Tuning a nanobody against a Bacteroidota ATPase

The target is a Bacteroidota protein annotated as an ATPase, possibly just one domain of it.

Target sequence: MKNIKSIATALLMFAGITASYAASKTETIKVSGNCSNCEKTIEKAAKGAGADKAKWDEDTKVLTVTYDDQKTSNDAIQKKVAASGYDTEKYVGDEKAYNALHSCCQYDNKKKAK

The site lies mostly on strands, taking in Ser24 to Lys30, Asp52, Lys53, Lys55, Val62, Thr64 and Thr66, with loops adding Tyr21, Thr60 and Glu89. The binder is a 121-residue nanobody.

Starting design: QVQLQESGGGLVQAGGSLRLSCAASRSLDFFAAMNWYRQPPGMQRELVATIFSDGDTNYADSVKGRFTISRDRARNTVYLQMNSLKPEDTGVYYCNAIGRGAKSPSEAQYWGQGTQVTVSS

Modelled complex:
């Protein structure tokens, strides 16, 4: 057990050292939004979290991202998008950021007092 | 119900070119993105290129300037033009498609069977 774990750990460390852009992924995330202004903000937030490319589809509400899993993660991307005011699959959008969005982006009346 | 079929692999000398094709059994409009992956001998599968539904593309750094992903929407086909091939480009190349509206990667991803590309020095 210890020797097997040590060998496996050493191999993982060497694999990690040799890790390259081969760890890139393309994934989808559901993200609320209404309009093309939402698209710009959502995609910018995803890229700000480290995604290489981000495409949000206004019709399907799906954000498609390409990212390097050594650089960022699905979870980190969702958190950053939520911090910009948009609900994601796992995180509720930050209310201050949401209230500062363009009016067409304010899709949830429960969050908006007015 | 989605089938992806790759073709165009083979043996080529270093510096040569190949074009891979991936024919989909459904309209490309059903996908958010289509990808080419490769698996070099004894290594993990790696993303090579992506084409998004709007036609934008992304490439791994190791292939930028040499490979071009493209599509023919009328034929439901995605291509990978591979120029200036190197021995390190050797591997099994897989077509992959990501469905629109997918909630998990495993449920919404479709894979081809792979095509071998071998680049000799």
């Amino acid at each position: 057990m210890k020797n097997i774990k040590s060998i496996a750990t050493a191999l993982l460390m060497f694999a990690g050292i040799t890790a390259s852009y081969a760890a890139s992924k393309t994934e989808t995330i559901k993200v609320s939004g209404n309009c093309s202004n939402c698209e710009k903000t959502i995609e910018k937030a995803a890229k700000g979290a480290g995604a290489d490319k981000a495409k949000w589809d206004e019709d399907t509400k799906v954000l498609t991202v390409t990212y390097d899993d050594q650089k960022t993660s699905n979870d980190a991307i969702q958190k950053k998008v939520a911090a910009s005011g948009y609900d994601t699959e796992k995180y509720v959008g930050d209310e201050k950021a949401y209230n500062a969005l363009h009016s067409c982006c304010q899709y949830d009346n429960k969050k908006k007092a007015k | 119900q989605v089938q992806l079929q790759e073709s165009g692999g083979g043996l080529v000398q270093a510096g040569g070119s190949l074009r891979l094709s991936c024919a989909a059994s459904r309209s490309l409009d059903f996908f958010a993105a289509m990808n080419w992956y490769r698996q070099p001998p004894g290594m993990q599968r790696e993303l090579v290129a992506t084409i998004f539904s709007d036609g934008d593309t992304n490439y791994a750094d190791s292939v930028k300037g040499r490979f071009t992903i493209s599509r023919d929407r009328a034929r439901n086909t995605v291509y990978l033009q591979m120029n200036s091939l190197k021995p390190e480009d050797t591997g099994v190349y897989y077509c992959n498609a990501i469905g629109r509206g997918a909630k998990s990667p495993s449920e919404a991803q479709y894979w081809g069977q792979g095509t071998q590309v071998t680049v000799s020095s």

Numbering is sequential along each chain, with no antibody scheme. All structures here are computed, as is every verdict on whether binding rises, falls or holds. Mutations are always in the nanobody, and each mutant is built on the baseline, the best design so far.

Q: What is the expected effect of Ala32→Ser/Thr50→Phe/Phe52→Tyr? Ala32 in CDR1 grazes target Thr64. In CDR2, Thr50 grazes target Thr26 and Thr66, while Phe52 rests on Lys53, Lys55 and Thr64.

A: It is expected to weaken binding sharply, and no reliable pose emerges. A ring at 50 may crowd the strands, though the mutations cannot be separated.

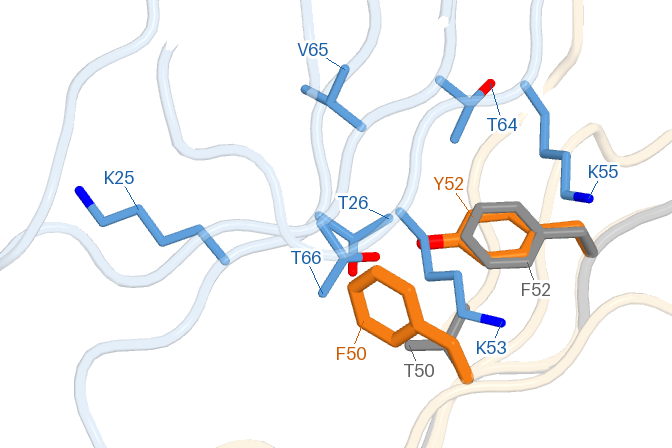
Phe52→Tyr/Thr50→Phe overlaid on the baseline pose near target Thr26, Lys53, Lys55 and Thr64, with old side chains gray, new ones orange and target residues blue. These views use one predicted model apiece and draw its polar contacts as dashes; the text goes by what most predictions agree on, which may be fewer bonds.

Q: Which way, if any, would Asn58→Phe move binding? This CDR2 asparagine lies against target Lys53.

A: Upward, by prediction, making this the new baseline. Phe58 spreads across target Ser24, Asp52, Lys53 and Thr66, probably because a broad ring covers their carbon atoms better than a small amide. Binder Ile98 also picks up target Thr28, while binder Asn35 loses its hydrogen bond to Thr26.

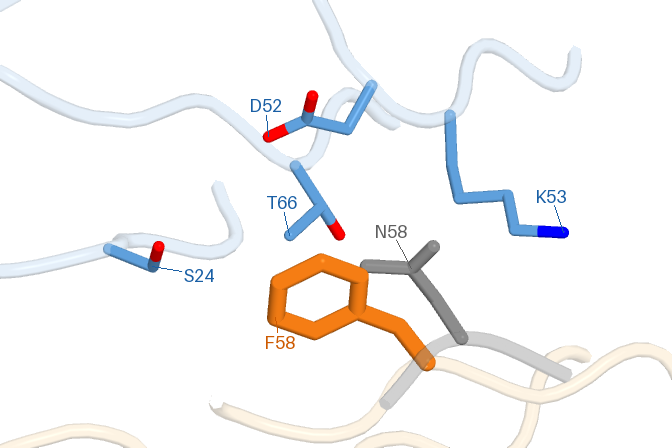
Asn58→Phe beside target Ser24, Asp52, Lys53 and Thr66.

Q: Following Asn35→Phe, how does the binder compare with the baseline? Asn35, in CDR1, now only brushes target Thr26.

A: It is predicted to bind much worse, with no dependable pose. Light contact need not mean spare room, and the ring probably does not fit.

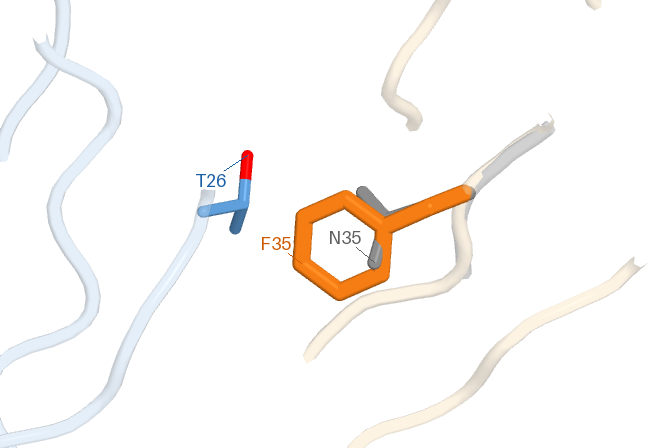
Asn35→Phe overlaid on the baseline pose by target Thr26.

Q: What should Asn35→Asp/Pro105→Thr do to binding? Asn35 skims target Thr26, and Pro105 in CDR3 has no lasting target contact.

A: It should reduce binding greatly, and the model cannot place the binder with confidence. A sheltered charge at 35 or a loop loosened by losing proline could be responsible.

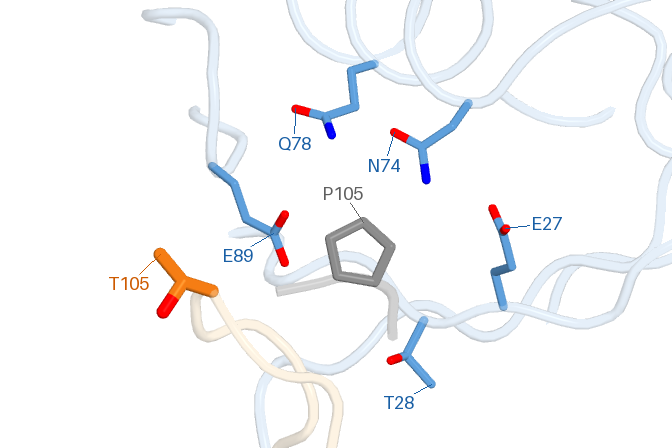
Pro105→Thr overlaid on the baseline pose, with target Glu27, Thr28 and Glu89.

Q: In what direction would Phe52→Val/Arg100→Ser shift binding? Phe52 covers target Lys53, Lys55 and Thr64. Arg100, in CDR3, forms a salt bridge with target Asp57 and leans on Thr60.

A: Steeply downward in the prediction, leaving no trustworthy pose. Both replacements are shorter and may fail to reach their partners, but either could dominate.

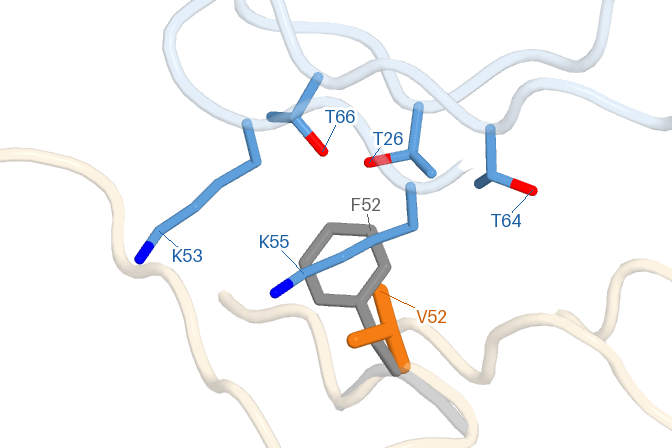
Phe52→Val overlaid on the baseline pose near target Lys53, Lys55 and Thr64.

Q: How does Thr50→Gln/Asp56→Trp/Phe58→Arg compare with the baseline? Thr50 now hydrogen-bonds to target Thr26, Asp56 in CDR2 pairs with target Lys53 and Lys55, and Phe58 covers the patch around Lys53.

A: Its modelled binding is far poorer, without a credible pose. Removing an acid and adding a base beside lysines plausibly hurts, as might the extra bulk.

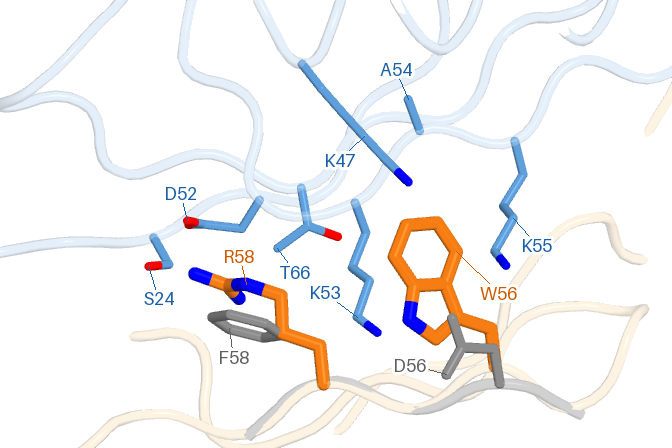
Phe58→Arg/Asp56→Trp overlaid on the baseline pose near target Asp52, Lys53 and Lys55.

Q: What effect is expected from Phe58→Leu/Ala102→Pro? Phe58 contacts target Ser24, Asp52, Lys53 and Thr66, and Ala102 in CDR3 just reaches target Lys30.

A: A large loss is expected, and the pose is unresolved. Leucine lacks the ring's flat face, and proline may bend CDR3 unfavorably.

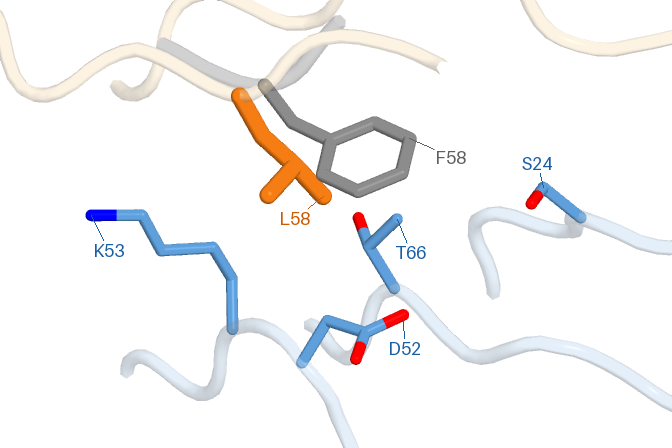
Phe58→Leu with target Ser24, Asp52, Lys53 and Thr66.

Q: Where would Gly101→Tyr/Ala102→Tyr take binding? These CDR3 residues make only glancing contact with target Val62 and Lys30, respectively.

A: Upward, the prediction says, and both join the baseline. Tyr101 settles on target Thr60, while Tyr102 lies against Lys30 and Val62 and hydrogen-bonds to Thr28. The binder's framework Tyr37 also gains a hydrogen bond to the target backbone at Thr26. The rings likely fill space that the small residues left open, though their separate shares are unknown.

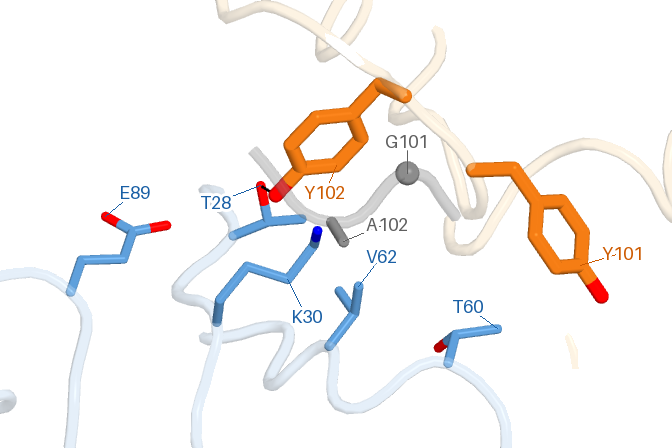
Ala102→Tyr/Gly101→Tyr near target Thr28, Lys30, Thr60 and Val62, with the old binder overlaid on the new pose.

Q: After Phe58→Asn/Tyr101→Phe/Ala108→Leu, how does the binder measure up? Phe58 spans target Ser24, Asp52, Lys53 and Thr66, Tyr101 touches Thr60, and Ala108 in CDR3 grazes Thr28.

A: It is predicted to bind far worse. Asn58 keeps only target Lys53, and binder Tyr37 and Tyr102 lose their hydrogen bonds. Phe101 and Leu108 match their predecessors' contacts, so undoing the earlier gain at 58 is the leading suspect.

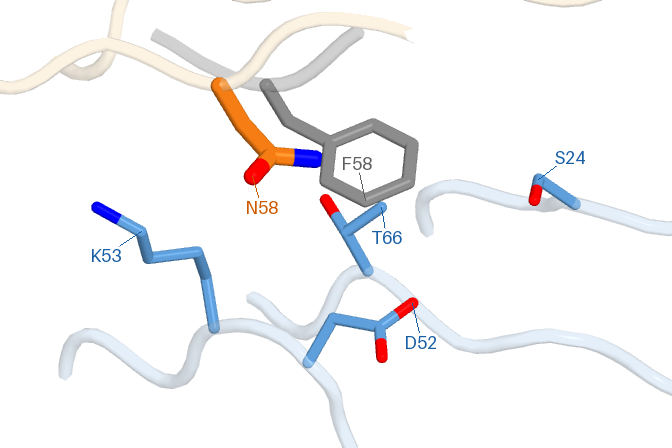
Phe58→Asn beside target Ser24, Asp52, Lys53 and Thr66.

Q: What is the likely effect of Asp56→Val/Tyr101→Lys? Asp56 makes salt bridges with target Lys53 and Lys55, and Tyr101 rests on target Thr60.

A: Computed binding falls heavily. Val56 touches target Lys53 but cannot pair with its charge, and binder Asp54 stops packing against Lys55. Lys101 still meets target Thr60, and binder Arg100 adds a backbone hydrogen bond there, so the missing acid seems the likelier cause.

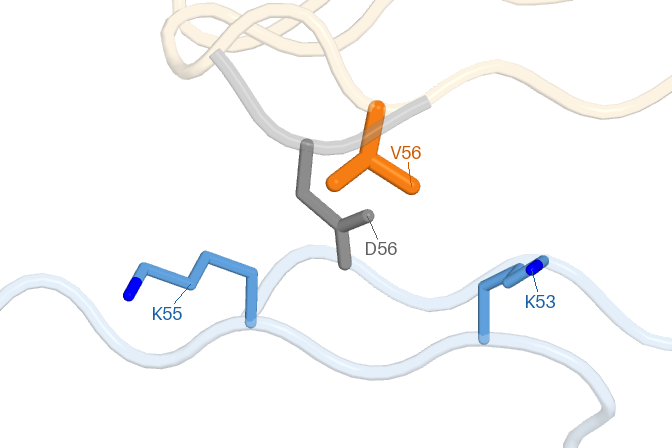
Asp56→Val facing target Lys53 and Lys55.

Q: Which way would Asn35→His/Asp54→Gly/Tyr102→Gly push binding? Asn35 brushes target Thr26, Asp54 in CDR2 pairs with target Lys55, and Tyr102 engages Thr28, Lys30 and Val62.

A: Far downward, by prediction, with no convincing pose. The glycines strip contacting side chains from both CDR2 and CDR3, and histidine may crowd position 35.

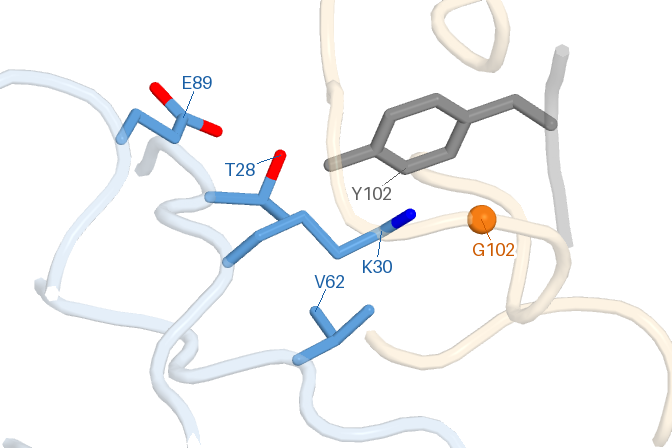
Tyr102→Gly overlaid on the baseline pose near target Thr28, Lys30 and Val62.

Q: How does Asp56→Ser/Gly99→Asp/Tyr102→Leu fare against the baseline? Asp56 pairs with target Lys53 and Lys55, Gly99 in CDR3 skims target Thr28, and Tyr102 meets Thr28, Lys30 and Val62.

A: It is modelled to bind much worse. Ser56 scarcely reaches target Lys53, Asp99 finds no stable partner, and Leu102 retains only Lys30. Binder Phe52 and Asp54 both let go of target Lys55. Together these losses presumably outweigh a new backbone hydrogen bond between binder Arg100 and target Thr60.

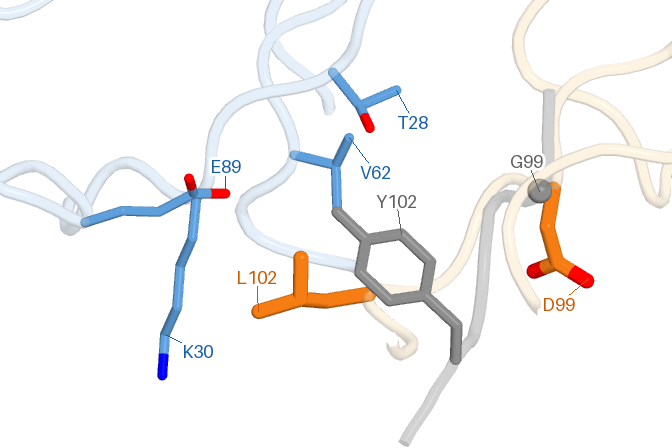
Tyr102→Leu/Gly99→Asp near target Thr28, Lys30 and Val62.

Q: What should we expect from Ile98→Arg/Arg100→Lys? Ile98, in CDR3, sits on target Thr26 and Thr28, while Arg100 pairs with target Asp57 and touches Thr60.

A: A severe drop in predicted binding, and no settled pose. Lysine preserves the charge at 100, so the harsher change is probably a long, charged arginine in a hydrophobic residue's place.

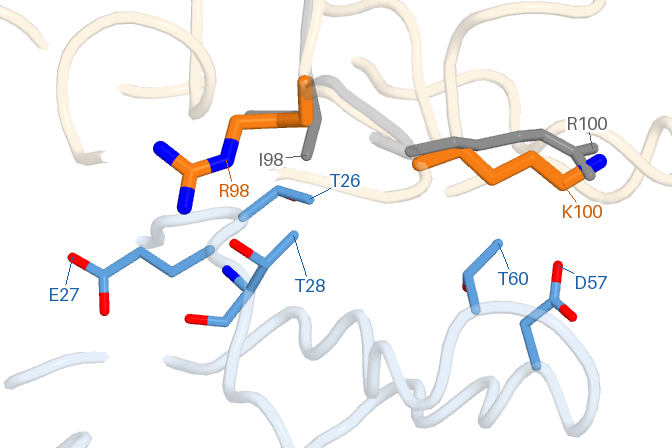
Ile98→Arg/Arg100→Lys overlaid on the baseline pose near target Thr26, Thr28, Asp57 and Thr60.

Q: In what direction, if any, would Ala33→His move binding? This CDR1 alanine lightly touches target Thr26 and Thr64.

A: Strongly downward, as computed, with no reliable placement. The gap that holds a methyl group is probably too tight for a ring.

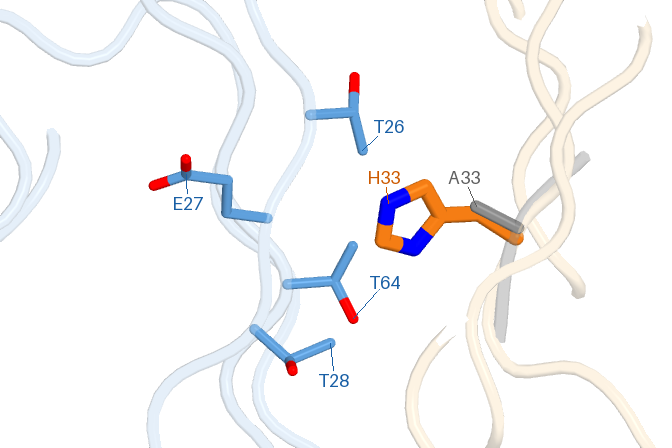
Ala33→His overlaid on the baseline pose near target Thr26 and Thr64.

Q: Following Asp56→Ser/Thr57→Ile, where does the binder stand? Asp56 bridges target Lys53 and Lys55, and its neighbor Thr57 makes a backbone hydrogen bond with Lys53.

A: Far below the baseline in predicted binding. Ile57 keeps the backbone bond, but Ser56 loses steady contact with the target. That again points to the acid at 56, although it is never changed alone.

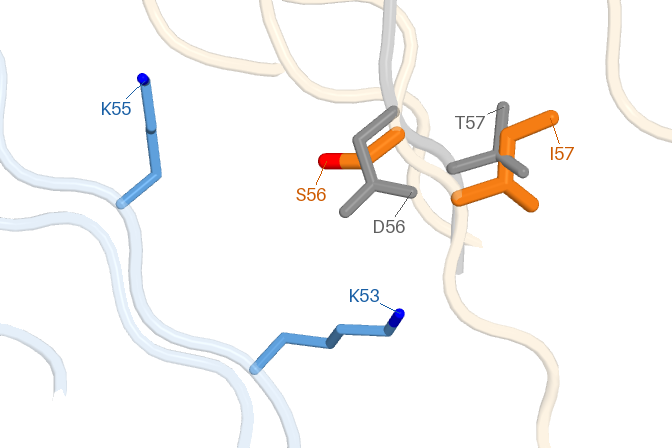
Asp56→Ser/Thr57→Ile beside target Lys53 and Lys55.

Q: What is the expected effect of Ile98→Leu/Arg100→Lys/Ser106→Glu? Ile98 lies on target Thr26 and Thr28, Arg100 engages Asp57 and Thr60, and Ser106 in CDR3 has no regular partner.

A: It is expected to enhance binding, and all three carry forward. Leu98 adds target Glu27 to its contacts, Lys100 keeps Thr60 without the Asp57 salt bridge, and Glu106 stays out of steady contact. Leucine may fit the strand better, but no mutation is isolated. Lys100 evidently can be tolerated, which strengthens the case against Arg98.

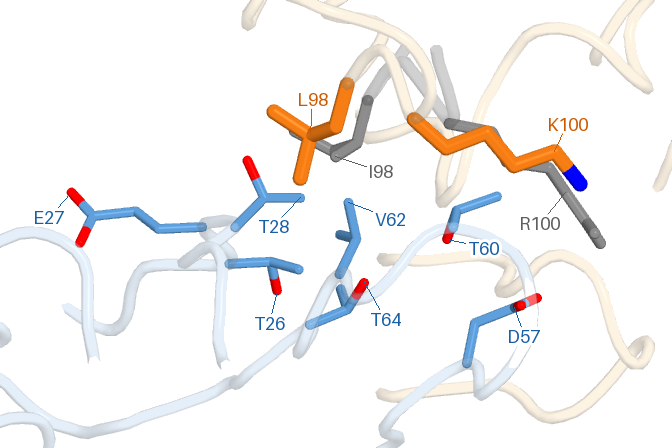
Ile98→Leu/Arg100→Lys near target Thr26, Glu27, Thr28 and Thr60.

Q: Which way, if any, would Phe30→Asp move binding? Phe30, in CDR1, has no persistent contact with the target.

A: Neither way: predicted binding stays about level, so the baseline stands. Asp30 finds no partner either, which likely explains why such a drastic swap matters so little.

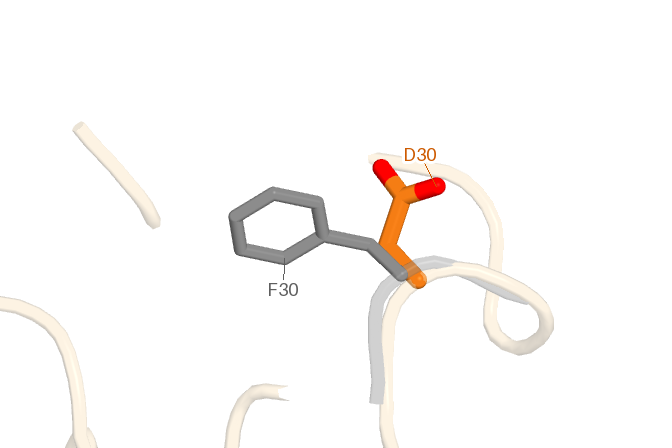
Phe30→Asp, with no target residue close enough to draw.

The best design carries Asn58→Phe/Ile98→Leu/Arg100→Lys/Gly101→Tyr/Ala102→Tyr/Ser106→Glu. It is predicted to bind far better than the start, with a confidently modelled interface.

Final design: QVQLQESGGGLVQAGGSLRLSCAASRSLDFFAAMNWYRQPPGMQRELVATIFSDGDTFYADSVKGRFTISRDRARNTVYLQMNSLKPEDTGVYYCNALGKYYKSPEEAQYWGQGTQVTVSS

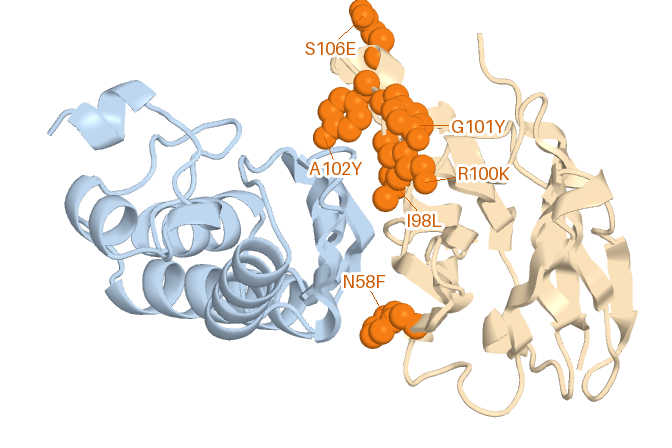
The final complex, with the target pale blue, the binder pale orange and side chains that differ from the start as orange spheres.

So what does this target want? In CDR2, the predictions favor acids at 54 and 56 facing target Lys55 and Lys53, flanked by phenylalanines at 52 and 58 that cover lysine and threonine side chains. The ring at 58 has the most direct support.

In CDR3, they favor a hydrophobic leucine at 98 along target Thr26 to Thr28, and tyrosines at 101 and 102. Tyr101 joins Lys100 on target Thr60, while Tyr102 ends up hydrogen-bonded to target Thr28, Lys30 and Glu89. The salt bridge to target Asp57 appears dispensable. Binder Thr50 and Tyr37 hydrogen-bond to target Thr26, and framework Met43 and Leu47 cover target Tyr21, Ser24 and Lys25.

The predictions argue against rings at 33 and 35, where slight contact seems to conceal a tight fit. Less directly, since these changes come in groups, they discourage enlarging Thr50, putting arginine at 98, removing the CDR2 acids, or shrinking the aromatic residues at 52, 58 and 102.